The target is a bacterial DUF5618 domain-containing protein. Its binding site combines an acidic helical face, a neighbouring hydrophobic patch and loops bearing histidine and arginine side chains.

Target sequence: MKELVRYLDNAKELLRKSPIEGNHYTDEKYVKSACGVAYLGVLKAIEEHLLKKGLTKKELPKKVEEYRNALQKYVSVHNGKLLKEFDDLYDELHIAGYYRGLLHRVDIVKGALKSAEEFIEELK

Starting sequence of the 65-residue helical minibinder: MTIPERKHEALKRALRNERILRQDGSGRAIALKKQMDAYIILLGSGDTSEEELLAIERFIAEVEQ

This is the structural model for those sequences.
């Protein structure tokens, strides 16, 4: 999906705007924004998967718990792995990265975006 | 696993356990949460040696028990 790919591309583009010194991004606002945009990509991937399963736009989740419940109900019947991955992405991208601004190391931030990319790929 | 991969895994575990400790709210959980928060900052923004990473991983494992 072109829109879905755009979220991750935008996140990577934001990261490229921050200077790097050693193994650290130095401009926090680009890292926070990249994490936030990547998290929106995760949510979009869930929505697109649910639409493929037959949900209407009115039935799409709106709050984090609804996204989690929808994954459990429609995607991961016998496997908690996807739920754990979603919880990890929420903790890492939305809370730690975007809200708290705690992620500055290049390897950590790139790893978080990679995790988002892998999650999105699993839902395709 | 490479050292960067171990750090990333440790960070995910630390964040998960911080959330659990915050919800617990007991005196023990509050103390453990303080230490977990320090490790989260170190993992996300600091420079850690492999020795320090191992100590962090051991602490997380003990909290998970």
């Amino acid at each position: 999906m072109k829109e879905l790919v755009r979220y991750l591309d935008n996140a990577k583009e934001l990261l490229r705007k921050s200077p790097i010194e050693g193994n650290h991004y130095t401009d926090e606002k680009y890292v926070k924004s990249a994490c936030g945009v990547a998290y929106l990509g995760v949510l979009k991937a869930i929505e697109e998967h649910l639409l493929k399963k037959g949900l209407t736009k009115k039935e799409l989740p709106k709050k984090v718990e609804e996204y989690r419940n929808a994954l459990q109900k429609y995607v991961s019947v016998h496997n908690g792995k996807l739920l754990k991955e979603f919880d990890d992405l929420y903790d890492e991208l939305h809370i730690a990265g975007y809200y708290r601004g705690l992620l500055h190391r290049v390897d950590i931030v790139k790893g978080a975006l990679k995790s988002a990319e892998e999650f999105i790929e699993e839902l395709k | 696993m490479t050292i960067p991969e171990r750090k990333h895994e440790a960070l995910k575990r630390a964040l998960r356990n911080e959330r659990i400790l915050r919800q617990d709210g007991s005196g023990r959980a509050i103390a453990l949460k303080k230490q977990m928060d320090a490790y989260i900052i170190l993992l996300g923004s600091g420079d850690t040696s492999e020795e320090e990473l191992l100590a962090i991983e051991r602490f997380i494992a003990e909290v998970e028990q």

All structures and effects on binding described here are computed predictions, not laboratory measurements. Each candidate carries one swap in the binder and is compared with the baseline, the best design so far. A swap is carried forward only where stated.

Candidate 1 carries p.Leu15Tyr in helix 1, where the leucine rests against target Asp91, Glu92 and Ala96. The prediction is that this swap probably impairs binding. The variant cannot be placed reliably on the target, so its contacts are unknown. The aromatic ring may be too large for the space that leucine fills.

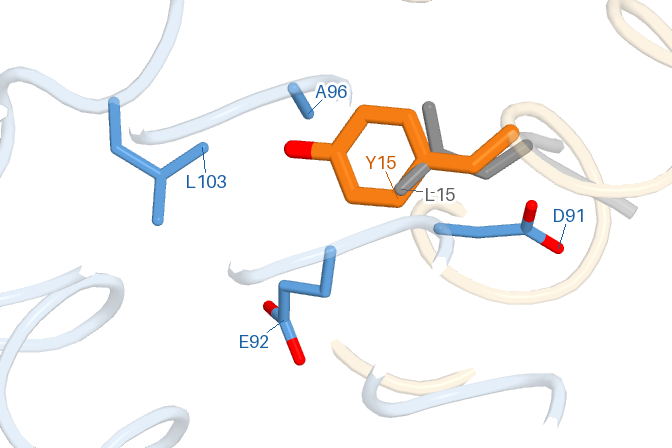
The p.Leu15Tyr swap, with the old side chain in gray, the new one in orange and target Asp91, Glu92, Ala96 and Leu103 in blue. The close-ups each come from a single predicted structure, whose polar contacts are dashed; the text goes by what most predictions agree on, which may be fewer bonds.

Candidate 2, p.Asp47Glu, lengthens a loop residue that forms a salt bridge with target Arg105. For this swap, predicted binding is steady. Glutamate keeps the bridge and also lies against target His24, suggesting that either acid can supply the charge.

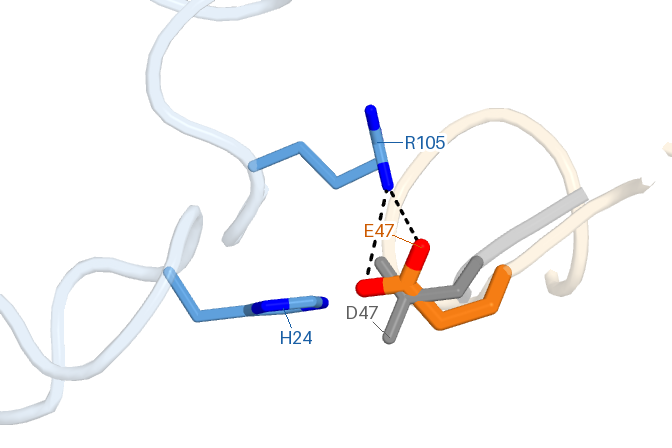
The p.Asp47Glu swap beside target His24 and Arg105.

Candidate 3, p.Arg19Tyr, replaces a helix 1 arginine that pairs with target Asp91. Put simply, the swap is expected to make the binder stick less tightly. No dependable binding geometry emerges, but a neutral tyrosine cannot reproduce the salt bridge, which may explain the loss.

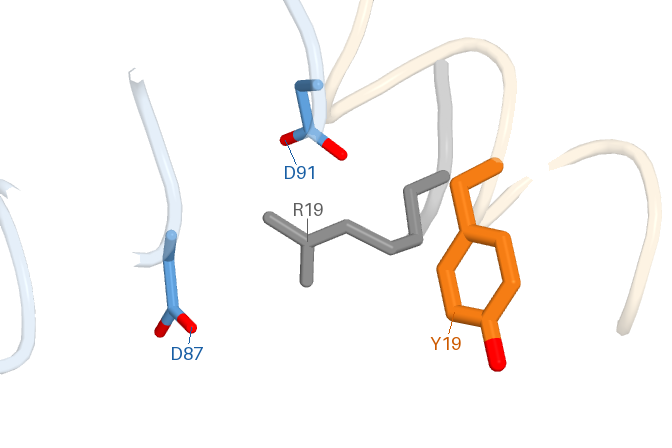
The p.Arg19Tyr swap with target Asp87 and Asp91.

Candidate 4 introduces p.His8Thr in helix 1. The histidine hydrogen-bonds to target Glu92 and fits against both that residue and target Gly111. The variant's modelled binding underperforms the baseline. Its placement is uncertain, and threonine is plausibly too short to make the same contacts.

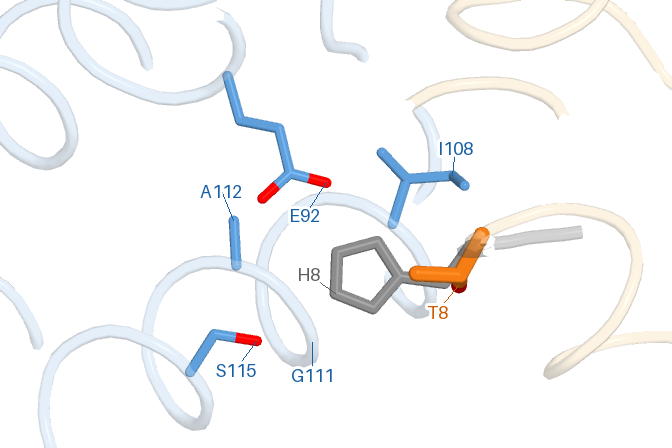
The p.His8Thr swap among target Glu92, Ile108, Gly111, Ala112 and Ser115.

Candidate 5, p.Lys12Ala, trims a helix 1 lysine lying along target Asp88. As modelled, this probably weakens binding. The new interface is unresolved. Alanine gives up both a long side chain and a positive charge near an acidic surface, and either could matter.

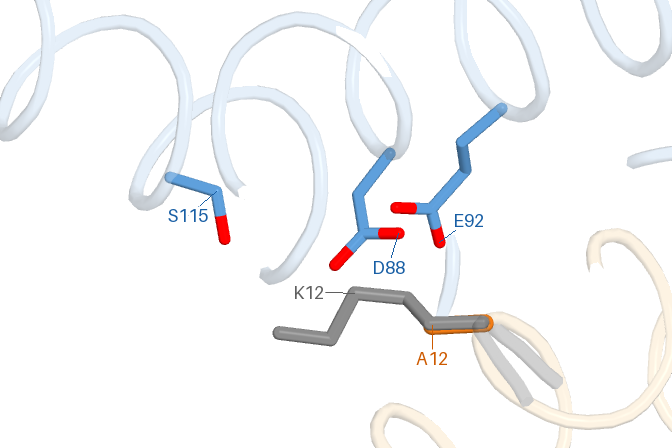
The p.Lys12Ala swap with target Asp88, Glu92 and Ser115.

Candidate 6, p.Leu15Ala, shortens the leucine that meets target Asp91, Glu92 and Ala96. For this swap, computed binding is lower. The binder's position is poorly defined. Since tyrosine and alanine both fare worse, the site appears to suit a nonpolar side chain of intermediate size.

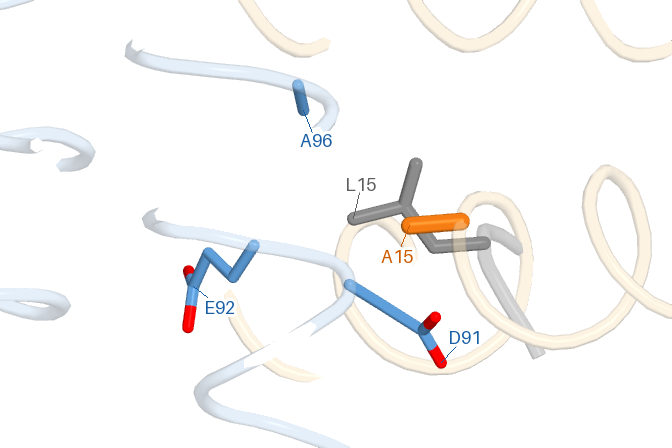
The p.Leu15Ala swap facing target Asp91, Glu92 and Ala96.

Candidate 7 places p.Gly44Trp near the end of helix 2, where the glycine backbone hydrogen-bonds to the backbone of target His104 and Arg105. In short, the binder is predicted to hold the target less tightly. No trustworthy arrangement is obtained. The bulky indole may keep the two main chains apart.

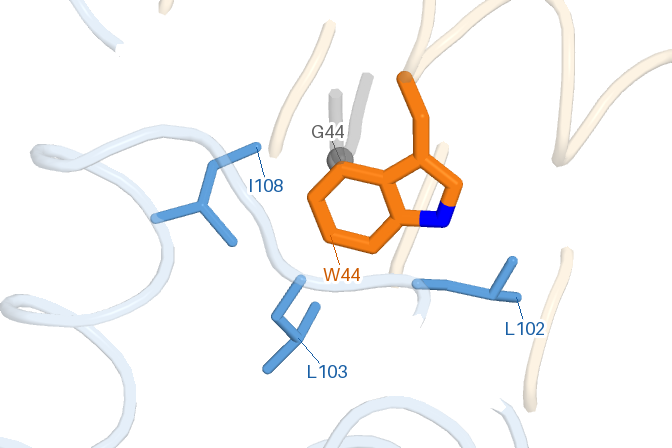
The p.Gly44Trp swap near target Leu102, Leu103 and Ile108.

Candidate 8, p.Leu11Glu, changes a helix 1 leucine in contact with target Ile108. The variant's predicted binding falls short of the baseline. Its contacts cannot be assigned with confidence, but replacing a hydrophobic contact with a carboxylate is likely to be costly, particularly near an acidic surface.

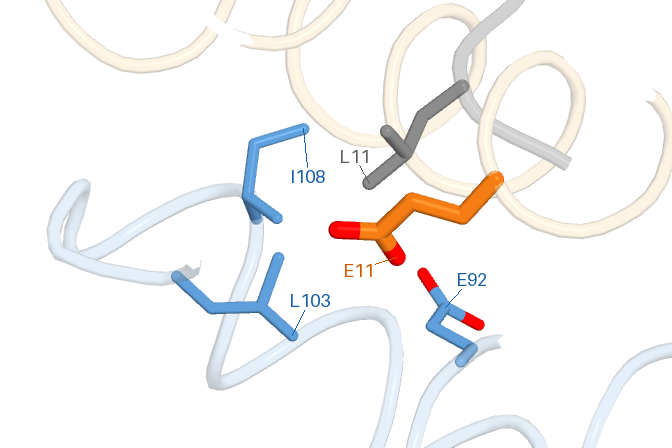
The p.Leu11Glu variant laid onto the earlier design's pose, with target Glu92, Leu103 and Ile108.

Candidate 9, p.Gly44Val, puts a branched side chain on the residue that bonds to the main chain of target His104 and Arg105. This probably impairs binding, according to the prediction. The complex is again ill defined. Valine and tryptophan together suggest that this close approach leaves little room for a side chain.

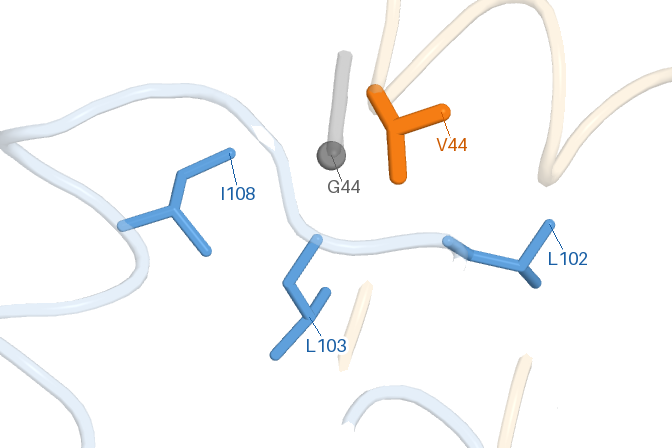
The p.Gly44Val swap near target Leu102, Leu103 and Ile108.

Candidate 10 carries p.Ser45Val at the end of helix 2. The serine hydrogen-bonds to target His104, which it also rests on, and to the backbone of target Leu102, while its own backbone bonds to target His24. For this swap, expected binding is about level. Valine keeps the backbone bond and nestles against target Leu102 and His104, and binder Ile41 now meets that leucine too. The added packing may offset the lost hydrogen bonds.

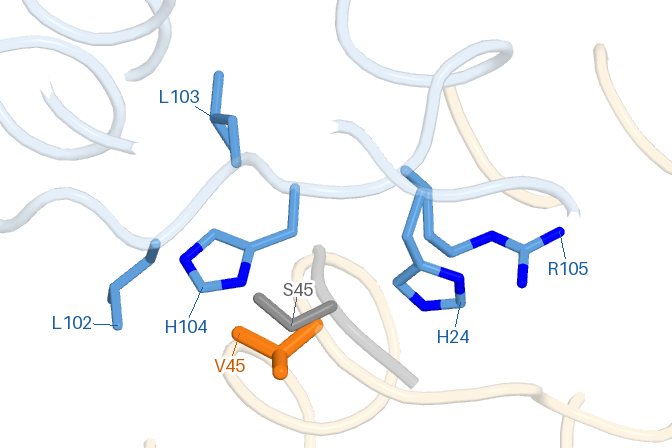
The p.Ser45Val swap with target His24, Leu102, Leu103, His104 and Arg105.

Candidate 11, p.Asp37Thr, replaces a helix 2 aspartate that forms a salt bridge with target Arg100. Put simply, the swap is predicted to make the binder stick more tightly. Threonine only grazes that arginine, which now pairs with binder Glu18 in helix 1. The new pairing may be better placed than the old one. The swap enters the baseline.

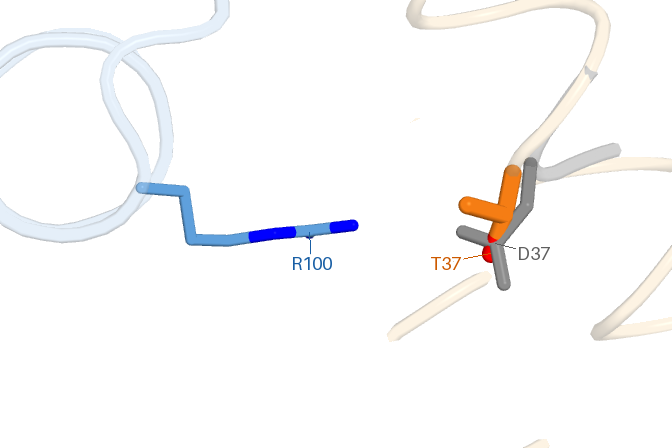
The p.Asp37Thr swap beside target Arg100.

Candidate 12, p.Arg22Gly, removes a helix 1 positive charge close to target Arg100. The variant's computed binding parallels the baseline. Glycine makes no lasting contact with the target. Any relief of repulsion may be balanced by glycine's low helix propensity, and the baseline retains arginine.

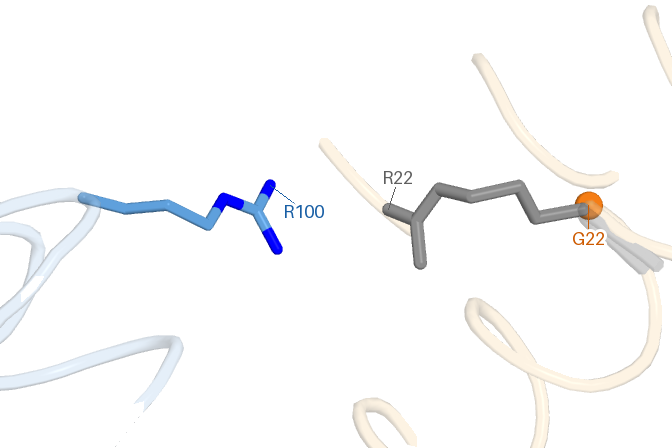
The p.Arg22Gly swap with target Arg100.

Candidate 13, p.His8Tyr, enlarges the ring that sits against target Glu92 and Gly111 and hydrogen-bonds to the former. In the prediction, this probably impairs binding severely. No reliable pose results. With threonine also disfavored, the position seems to need the particular size and hydrogen-bonding geometry of histidine.

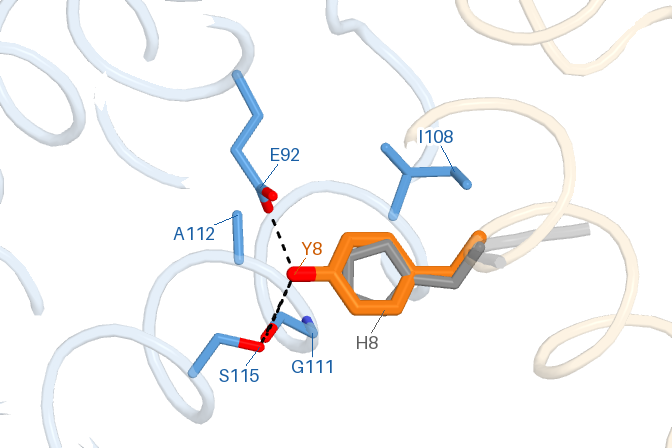
The p.His8Tyr swap among target Glu92, Ile108, Gly111, Ala112 and Ser115.

Candidate 14, p.Ala38Lys, alters a helix 2 residue with no persistent target contact. For this swap, predicted binding is much higher. Lysine has no such contact either, so the contacts do not explain the gain. An effect on the binder's fold or overall charge is possible. The swap joins p.Asp37Thr in the baseline.

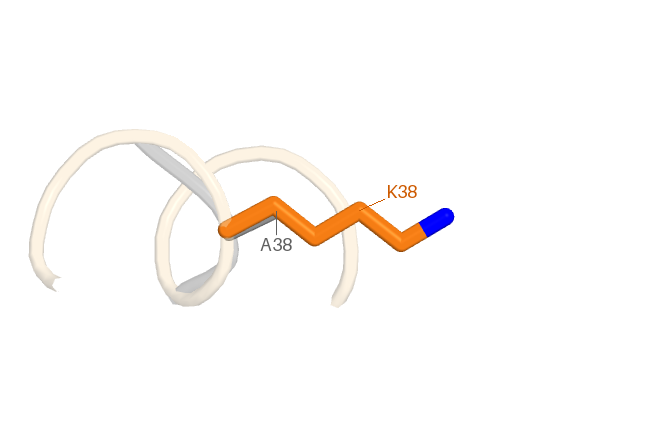
The p.Ala38Lys swap, with no target residue close enough to draw.

Candidate 15 applies p.Arg22Gly to this baseline, again removing the arginine near target Arg100. In plain terms, the modelled binder sticks more tightly. Glycine still does not engage the target, so reduced repulsion is a plausible cause. Only binder Lys38 distinguishes this candidate from candidate 12, which suggests that the benefit depends on background, although the contacts do not show why. The swap is carried forward.

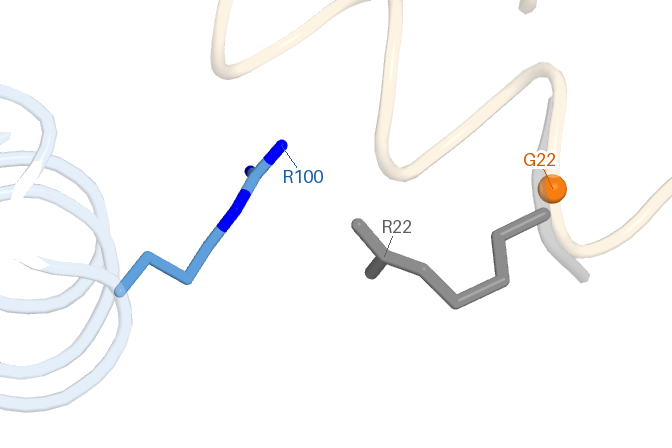
The p.Arg22Gly swap beside target Arg100.

Candidate 16, p.Leu43Ala, shortens a helix 2 leucine that only brushes target Arg105 and Ile108. The variant's expected binding trails the baseline. Alanine makes the same marginal contacts, leaving the loss unexplained at the interface. Leucine may help support the binder's own structure beside its Gly44.

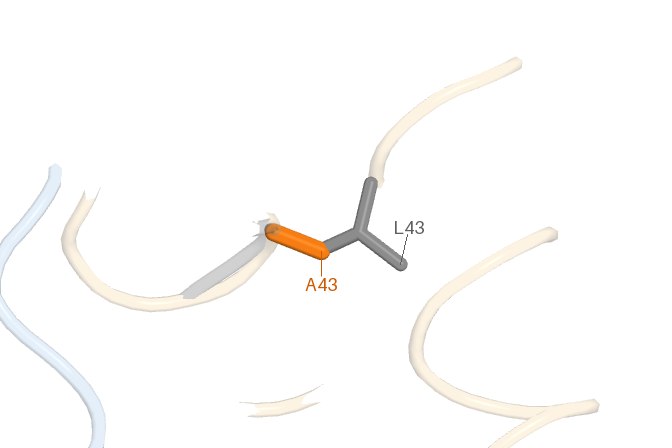
The p.Leu43Ala swap, with no target residue within drawing range.

Candidate 17, p.Glu51Ala, removes a helix 3 charge that has no stable partner on the target. The swap probably makes no difference to predicted binding. Alanine likewise lacks a partner, consistent with a position outside the interface.

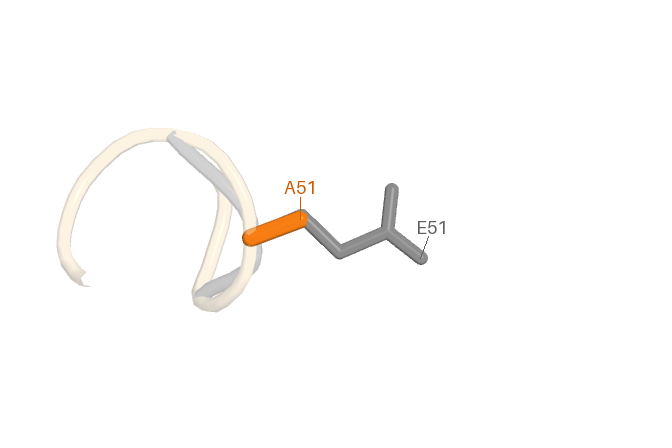
The p.Glu51Ala swap, with no target residue near enough to show.

Candidate 18, p.Leu42Gln, puts a polar side chain at a helix 2 position without sustained target contact. For this swap, modelled binding is essentially unchanged. Glutamine gains no regular contact, and the leucine's hydrophobicity appears dispensable.

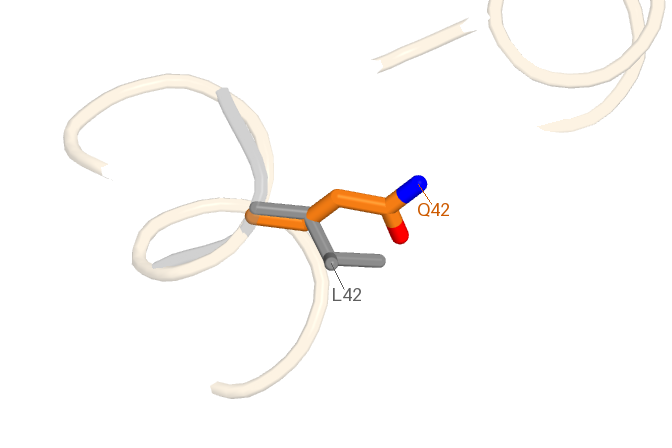
The p.Leu42Gln swap, with no target residue close enough to appear.

Candidate 19, p.Glu51Ser, exchanges the unengaged helix 3 glutamate for a small polar residue. The variant's predicted binding is on a par with the baseline. Serine does not engage the target either, and this result, like that for alanine, points to a tolerant position.

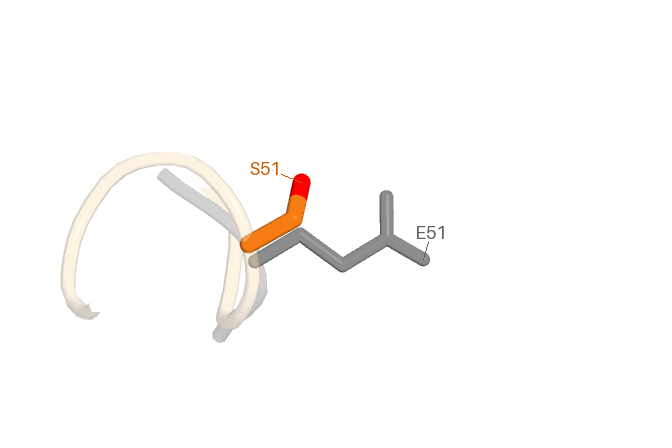
The p.Glu51Ser swap, with no target residue near enough to draw.

The best design overall is candidate 15, which combines p.Arg22Gly, p.Asp37Thr and p.Ala38Lys. Its predicted binding is far better than that of the starting design, and its interface is modelled with confidence.

Final sequence: MTIPERKHEALKRALRNERILGQDGSGRAIALKKQMTKYIILLGSGDTSEEELLAIERFIAEVEQ

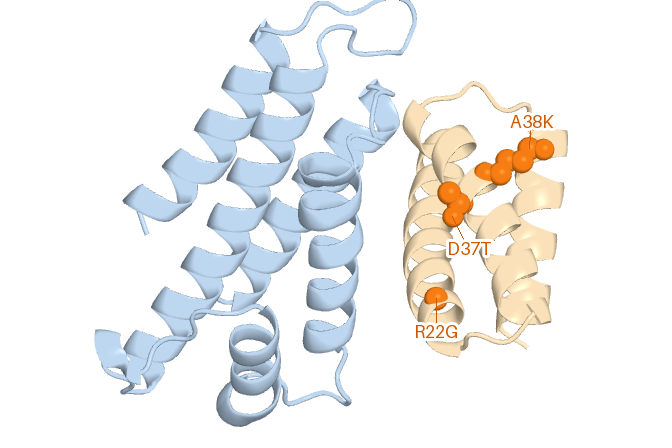
The final complex, with the target in pale blue, the binder in pale orange and the side chains that differ from the start as orange spheres.

The predictions favor a binder whose first helix matches both the charge and the shape of the site. Binder Lys12 and Arg16 meet target Asp88, and binder Arg19 pairs with target Asp91, so long basic side chains suit this face. Binder His8 supplies a compact hydrogen-bonding ring for target Glu92. Medium-sized nonpolar residues complete the fit, with binder Leu11 on target Ile108 and binder Leu15 against target Asp91, Glu92 and Ala96.

At the target loop containing His104 and Arg105, the predictions favor glycine at binder position 44 for backbone pairing, with leucine retained at 43. Serine or valine serves at 45, and either acid at 47. Around target Arg100, the preferred binder has Glu18 as the salt-bridge partner, threonine at 37 and, once lysine occupies 38, glycine in place of arginine at 22. That lysine is strongly favored despite lacking a direct partner, whereas binder positions 42 and 51 tolerate the swaps tried. The changes to avoid in the binder are added bulk at 44, an acid at 11, a much larger or smaller side chain at 8 or 15, truncation at 43 and loss of the basic residues at 12 and 19.